The target is a Mutator family transposase from Lactobacillales, or possibly one domain of it. Its binding site is an exposed β-strand edge flanked by helices and loops.

Target sequence: MPQENNASWSTLLDKLQNQGIQQVSLVVTDGFKGLEQIISQAYPLAKQQCCLIHISRNLASKVKRADRAVILGQFKMIYRAENLEMAVQALEDFLAEWKLKYRKVMESLEKTDNLLTFYQFPYQIWHSMYSTNLIESLNKEIKH

Starting 65-residue minibinder: EERFEILYLLSDGRVPIIRMTDDEIGLYLQDPDGEEKELLRIDIDEDYSEYYSEISSLFSEIIEQ

Predicted complex (target, then binder):
Amino acid sequence: MPQENNASWSTLLDKLQNQGIQQVSLVVTDGFKGLEQIISQAYPLAKQQCCLIHISRNLASKVKRADRAVILGQFKMIYRAENLEMAVQALEDFLAEWKLKYRKVMESLEKTDNLLTFYQFPYQIWHSMYSTNLIESLNKEIKH
Amino acid sequence: EERFEILYLLSDGRVPIIRMTDDEIGLYLQDPDGEEKELLRIDIDEDYSEYYSEISSLFSEIIEQ
Repeated sequence: MPQENNASWSTLLDKLQNQGIQQVSLVVTDGFKGLEQIISQAYPLAKQQCCLIHISRNLASKVKRADRAVILGQFKMIYRAENLEMAVQALEDFLAEWKLKYRKVMESLEKTDNLLTFYQFPYQIWHSMYSTNLIESLNKEIKH
Repeated sequence: EERFEILYLLSDGRVPIIRMTDDEIGLYLQDPDGEEKELLRIDIDEDYSEYYSEISSLFSEIIEQ
């Protein structure tokens, strides 16, 4: 469903708006091209956040098995930082450490918009970005 | 598992959240301390969109109250 096409997502957003959902603070998505524009048209005042589960799975799928646990652990430190400033520093350190070994992957991550948007919100929102269910899902995938 | 979320930050610190995956759509309410309670969850195993009406209505009620 989420990866079907732009028409499906436009239809979903139209239905939500028609049913009265007009006030939205943050939208979390997989970040595929075209979806950001559809969301901005439907909810121009909402901020957008890339799904950390999706990004973590993408990282895991593109690195060697021997590096996965370390890379995912270091990525976790970025989204579990104390504040945005520390998260930005952790991201820069992460990119610098792995860019020589995984150049394309790290360049793609560096260019990802809306990676750390949730830090602009009160701390209570952060739980939705890295809940226990997210951690458990990633752990199951790594063990395989 | 793809994830789509819509949330709204209420002035009293509560956060209603609509969360959708490939298999389900749900409405959750996060309290100011970060604890999240499931208010409604519907498994998506058929190709029709009626699920969204019930969840959207409850989401709107929480925001308006």

The binder's first strand pairs with target S25, L26 and V28, while its helix lies against the target's L12 to I21 stretch. Nothing here has been measured; every structure and outcome is a prediction. Each variant makes one or more swaps in the template, meaning the best design so far.

Claim: the Y52K variant and the template bind the target about equally. True or false?

Result: False; the variant is predicted to bind worse. On the binder's helix, Y52 rests against target L12 and K15. Lysine keeps no lasting contact, and the binder docks differently. Losing the ring and placing a positive charge near target K15 may both hurt.

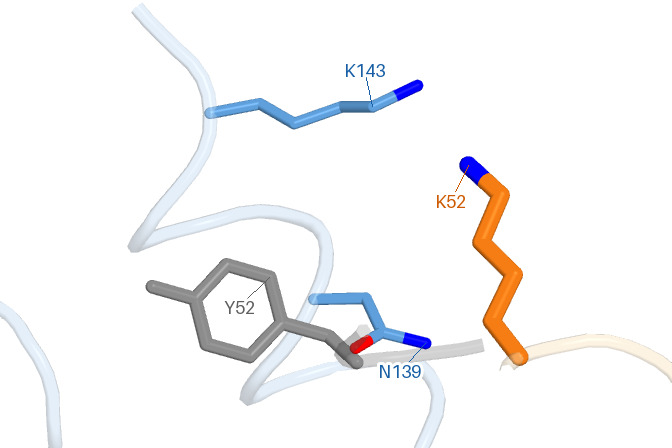
Y52K with target N139 and K143, the old binder overlaid on the new pose (old side chain gray, new orange, target blue). The close-ups each come from a single predicted structure, whose polar contacts are dashed; the description keeps to bonds found in a majority of the models.

What's the verdict on R3M+F4A?

Result: Unfavourable, with far weaker predicted binding. In the binder's first strand, R3 makes a backbone hydrogen bond to target D30, and F4 nestles among target W9, L13, V27 and T29. The variant sits differently, both new residues merely grazing target S25. Losing the hydrophobic ring is a plausible cause, though the swaps are not separated.

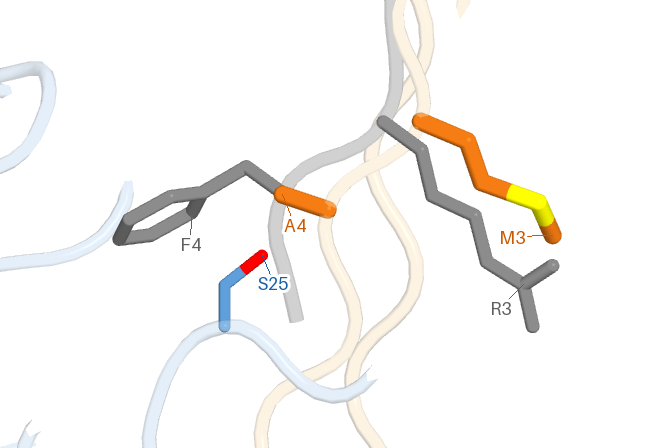
R3M+F4A with target S25, the old binder overlaid on the new pose.

How is the thermodynamic favourability of binding affected by Y48E+S60K?

Result: It is predicted to go up, and this variant becomes the template. Binder loop position 48 makes no lasting contact either way. On the helix, S60 hydrogen-bonds to the backbone of target G20; the longer lysine bonds to that of Q19 and lies along G20 and I21. Binder I63 also reaches target Q23. The contacts point to K60, but E48 may contribute.

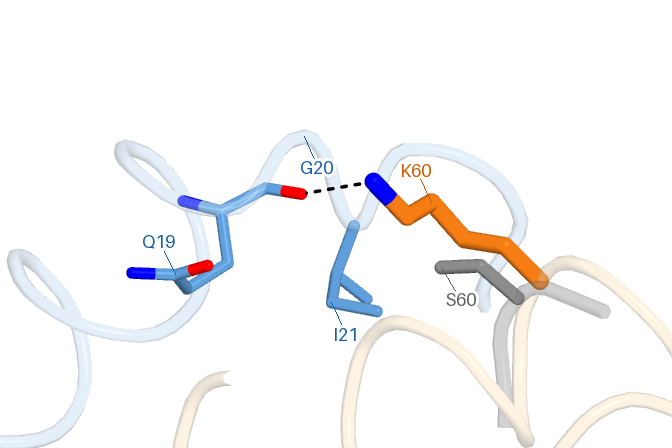
S60K with target Q19, G20 and I21.

Does S53D improve complementarity at the interface?

Result: Yes, modelled binding improves, and the swap is kept. This binder helix position trades a hydrogen bond to target Q19 for packing and a salt bridge with target K15. Pairing opposite charges probably supplies the gain.

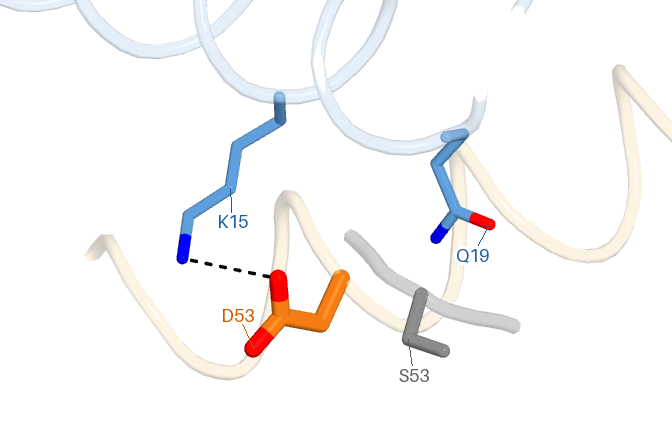
S53D with target K15 and Q19.

Does the F4A+Y8F variant gain or lose affinity compared with the template, and why?

Result: It loses much of its predicted affinity. Of the hydrophobic target pocket around binder F4, alanine retains only W9, adding a backbone hydrogen bond to D30. Further along the strand, F8 touches target L16 and V24, where Y8 touches Q23 and V24. The binder shifts and its E5 unpairs from target V28, possibly because the pocket no longer anchors the strand.

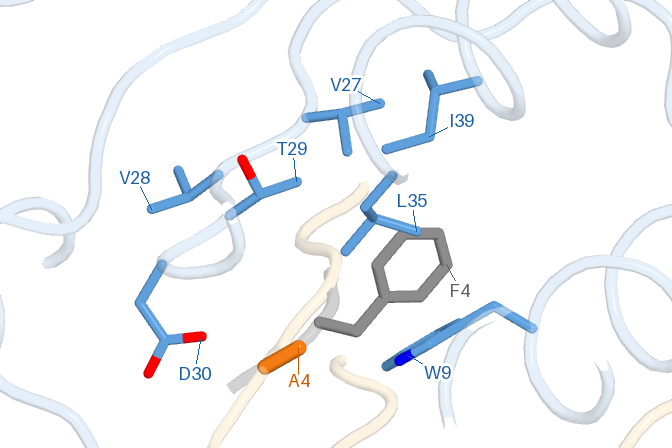
F4A with target W9, V27, T29, D30, L35 and I39.

Claim: the R3M+Y52K variant and the template bind about equally. True or false?

Result: False; predicted binding is far worse. Binder position 52 gives up target T11, L12 and K15. The binder also relocates, so M3 meets target Q23, whereas R3 skims the region around V28. This echoes Y52K alone, suggesting that the tyrosine helps hold the binder in place.

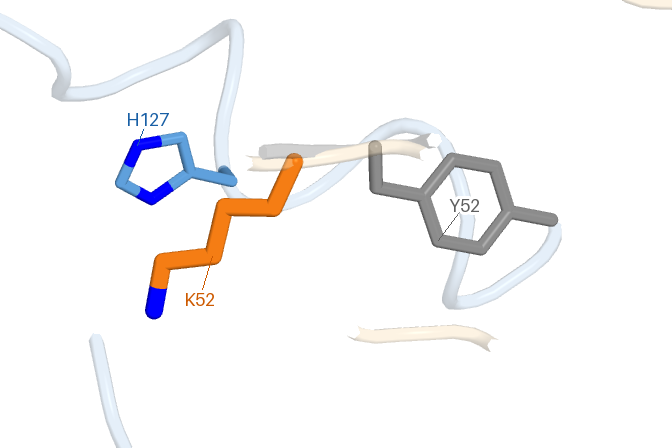
Y52K with target H127, the old binder overlaid on the new pose.

What's the verdict on Y8M+V15P?

Result: Unfavourable, with far weaker binding expected. In the template, Y8 leans on target Q23 and V24, and second-strand V15 on target I125. The variant cannot be placed reliably, so its contacts are unknown. Proline lacks a backbone NH and may disrupt the binder's sheet, but losing the tyrosine could also matter.

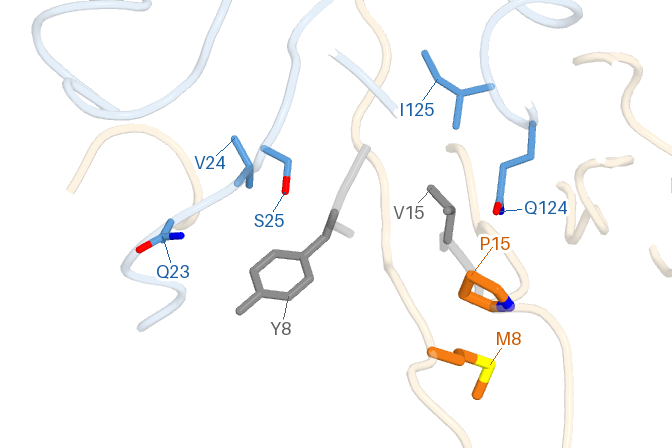
Y8M+V15P overlaid on the template's pose, with target Q23, V24, S25, Q124 and I125.

How does E1Q+E2H+R3M affect the thermodynamic favourability of binding?

Result: Computed favourability goes up, and all three swaps enter the template. Binder Q1, unlike E1, engages the target, hydrogen-bonding with H54 and the K140 backbone and touching L138. H2 replaces a like-charge encounter with target D30 by a hydrogen bond, and also contacts F32. Where R3 only brushes the surface, M3 settles among target V28, T29, C51, H54, L134 and L138. Relieved repulsion and hydrophobic burial probably both help, though no swap is tested alone.

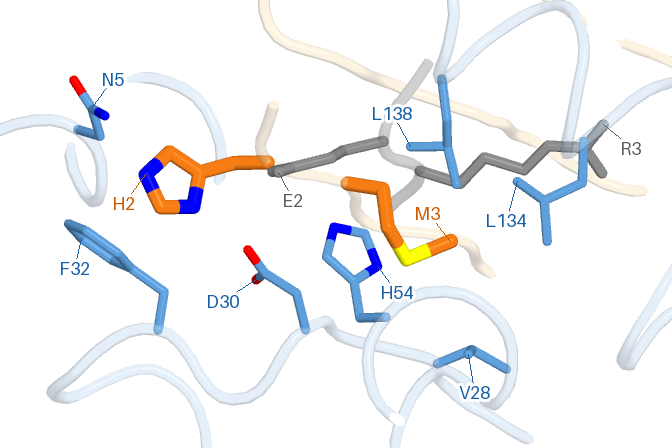
E2H+R3M with target V28, D30, F32, H54, L134 and L138.

Does Y8F+F59L improve complementarity with the target?

Result: No, predicted binding worsens. Without its hydroxyl, binder residue 8 exchanges polar target Q23 for I21 while keeping V24. On the helix, L59 touches target I21 just as F59 does. Binder F4 and I6 both lose target L12, so looser packing nearby may be responsible.

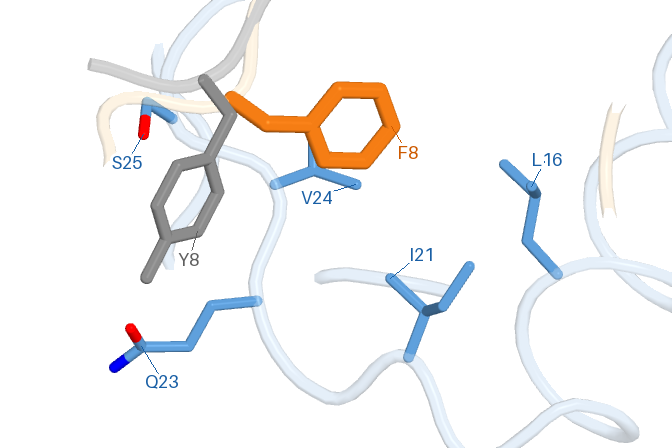
Y8F with target L16, I21, Q23, V24 and S25.

Does the I6F+S49D+F59L variant gain or lose affinity, and why?

Result: Its predicted affinity falls steeply. First-strand I6 fits against target L12, L16 and V24; phenylalanine leaves L12 and extends to L13, V27 and Y43. On the binder's helix, D49 grazes target T11 and K15 where S49 has no lasting contact, and L59 keeps target I21. These contacts do not explain so large a loss.

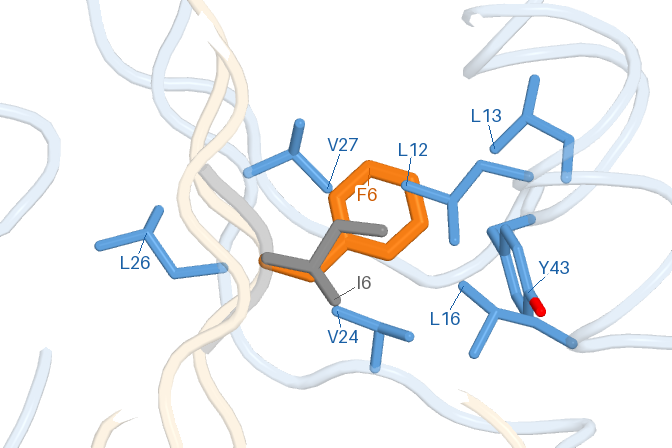
I6F with target L12, L13, L16, V24, V27 and Y43.

Claim: the variant with only I6F binds about as well as the template. True or false?

Result: False; it binds worse in the model. Binder F6 keeps target L12, L16 and V24 and adds L13 and V27, but binder I18 loses target L16. The ring may crowd a space that suits β-branched isoleucine. Touching more residues need not mean fitting better.

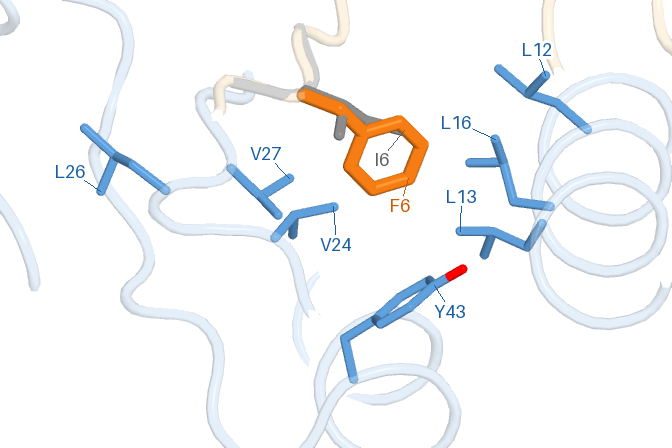
I6F with target L12, L13, L16, V24 and V27.

What's the verdict on F4A+I6F?

Result: Unfavourable, with weaker computed binding. Binder A4 again retains only W9 of the target pocket. F6 picks up target L13 and V27 but releases L12 and L16, and neither new residue reaches L35 or I39. A ring two positions along the strand apparently cannot stand in for F4.

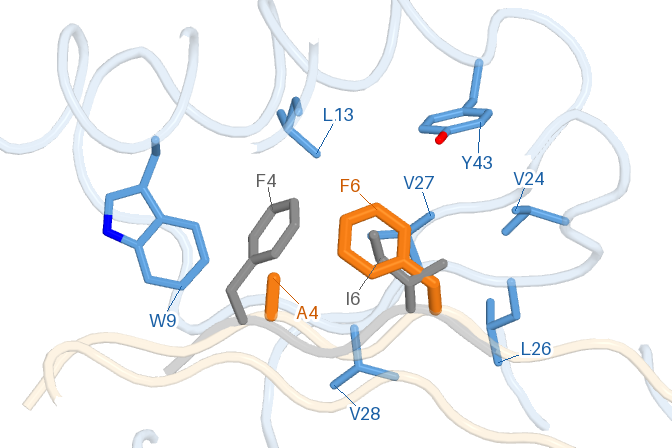
F4A+I6F with target W9, L13, V24 and V27.

How is the thermodynamic favourability of binding affected by D12S+I18L+D22G?

Result: It is predicted to drop sharply. In the template's loops, D12 has no lasting contact and D22 only brushes target N5, while second-strand I18 rests on target L16. No trustworthy placement emerges for the variant, so contacts cannot explain the drop. A less stable binder fold is one possibility.

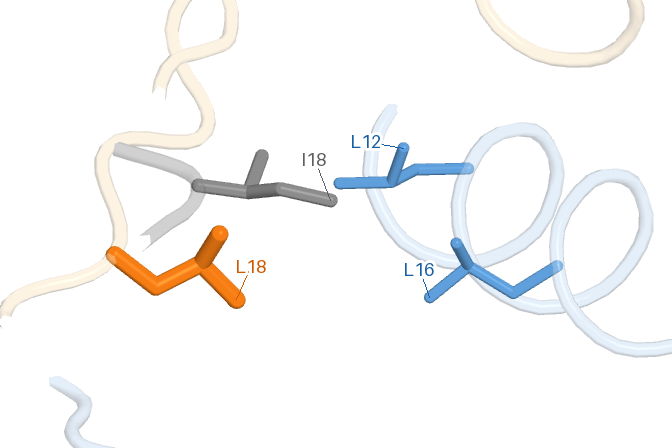
I18L overlaid on the template's pose, with target L12 and L16.

Does M3F+F4I+K60L improve complementarity at the interface?

Result: No, binding is expected to worsen. Binder F3 covers much the same patch as methionine, trading target L134 for D30. I4 retains only W9 and L35 of the target pocket, and L60 loses lysine's hydrogen bond to the target Q19 backbone. An underfilled pocket and the missing bond could each contribute.

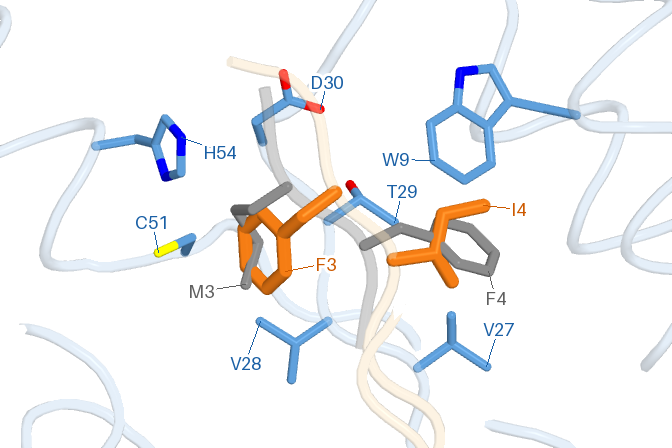
M3F+F4I with target W9, V28, T29, D30, C51 and H54.

Does the I6F+S49D variant gain or lose affinity relative to the template?

Result: It loses predicted affinity. Binder position 49, previously unengaged, forms a salt bridge with target K15, while F6 leaves target L12 for L13 and Y43. The added charge pair seems unable to offset the ring, which is unfavourable on its own.

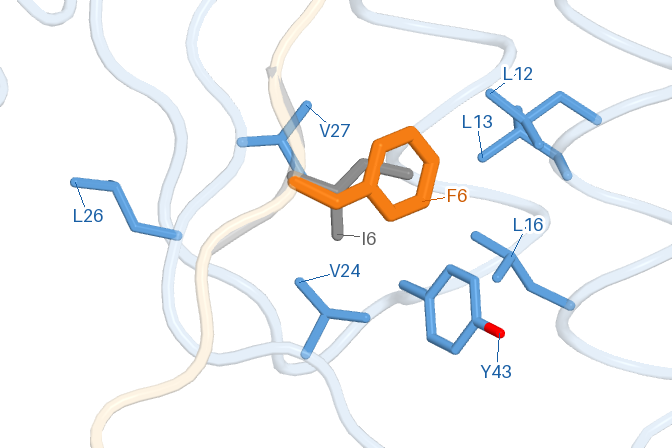
I6F with target L12, L13, L16, V24 and Y43.

Claim: the F4I+R19K+D45G variant and the template bind about equally. True or false?

Result: False; modelled binding is far worse. The binder adopts another orientation, with I4 out of the pocket and against target F121 and P122. Second-strand position 19 loses target L134, and loop position 45 stays unengaged. This fits an anchoring role for F4, although the other swaps may share the blame.

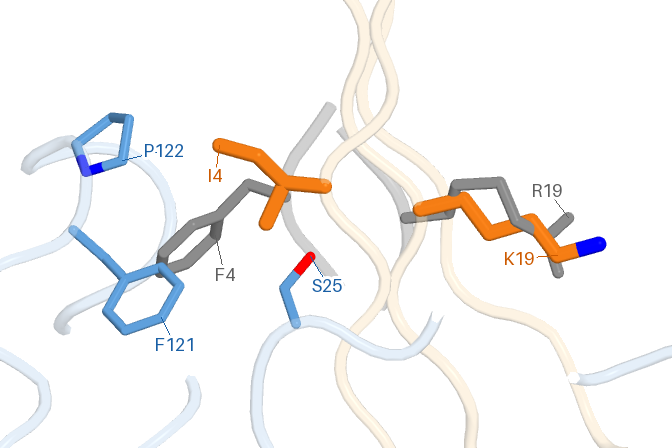
F4I+R19K with target S25, F121 and P122, the old binder overlaid on the new pose.

What's the verdict on L7T?

Result: Unfavourable, with weaker predicted binding. Threonine preserves the first strand's backbone pairing with target S25 and L26 and adds a hydrogen bond to the L26 backbone. However, leucine's packing against target L26 and I125 disappears, and binder V15 also loses I125. Hydrophobic cover appears to be worth more here than another polar bond.

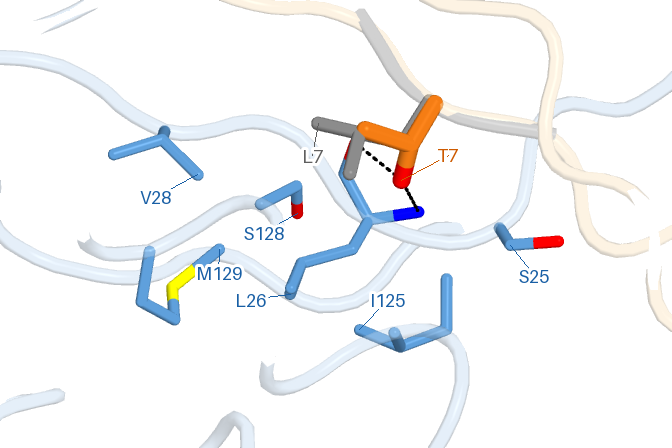
L7T with target S25, L26, V28 and I125.

How does D22Y+P32L+F59I affect the thermodynamic favourability of binding?

Result: Computed favourability falls greatly. In a binder loop, Y22 lies against target N5, which D22 only skims, and makes a backbone hydrogen bond to E141. Loop residue 32 loses its backbone bond to target H127, while I59 keeps target I21. Binder F4 and I6 lose target L12. An altered loop shape or looser packing may be responsible, but the cause is unresolved.

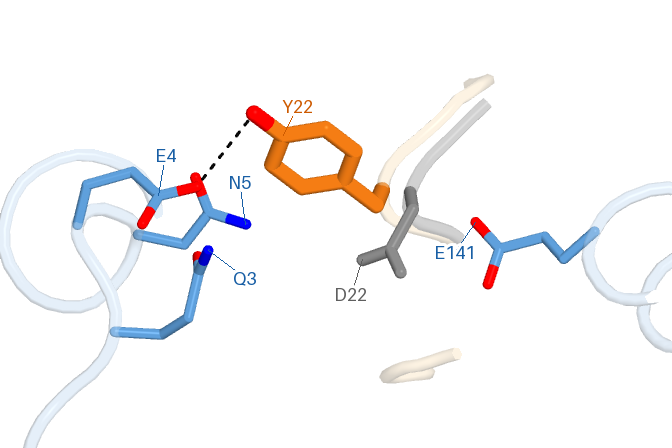
D22Y with target Q3, E4, N5 and E141.

Does D53M improve complementarity with the target?

Result: No, predicted binding worsens. On the binder's helix, uncharged methionine rests against target Q19 and forfeits the salt bridge with K15. Aspartate thus outperforms both serine and methionine, supporting the idea that its charge matters.

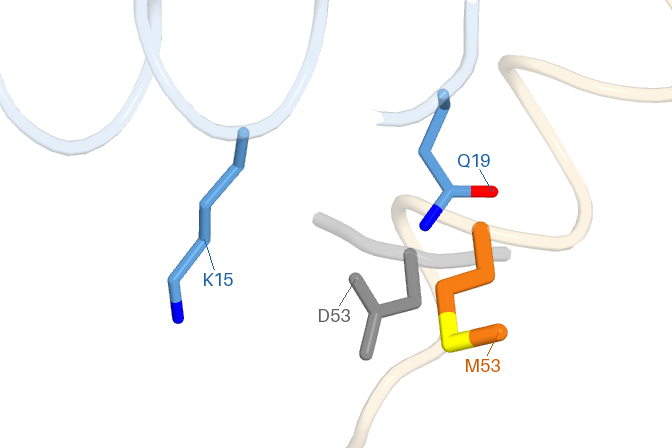
D53M with target K15 and Q19.

The best design overall carries E1Q+E2H+R3M+Y48E+S53D+S60K. It is predicted to bind far better than the start, with a confidently modelled interface.

Final sequence: QHMFEILYLLSDGRVPIIRMTDDEIGLYLQDPDGEEKELLRIDIDEDESEYYDEISSLFKEIIEQ

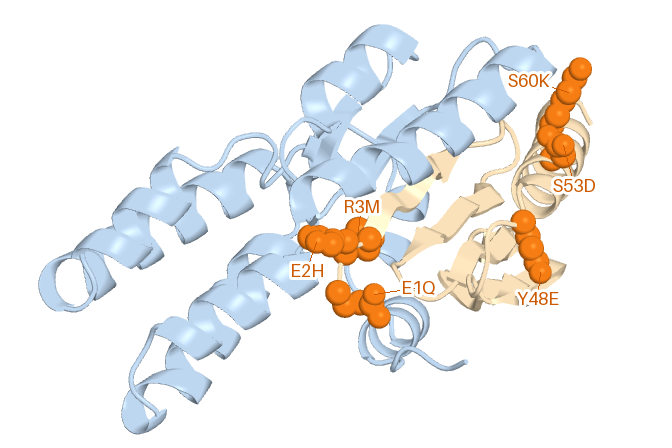
The final complex, target pale blue and binder pale orange, with side chains that differ from the start as orange spheres.

The predictions favour a binder strand paired with target S25, L26 and V28 and carrying well-fitted hydrophobic side chains. These are methionine at 3 toward target C51, L134 and L138, phenylalanine at 4 in the pocket by target W9, isoleucine at 6 against target L12, L16 and V24, and leucine at 7 against target L26 and I125. Tyrosine at 8 is retained, and uncharged polar residues seem to suit positions 1 and 2, the latter beside target D30, although these positions and position 3 are only changed in combinations.

On the binder's helix, the predictions favour tyrosine at 52 over target L12, aspartate at 53 opposite target K15 and, less certainly, phenylalanine at 59 and lysine at 60 near target I21. They argue against shrinking F4, putting a ring at 6, making 7 polar, placing lysine at 52 or removing the negative charge at 53.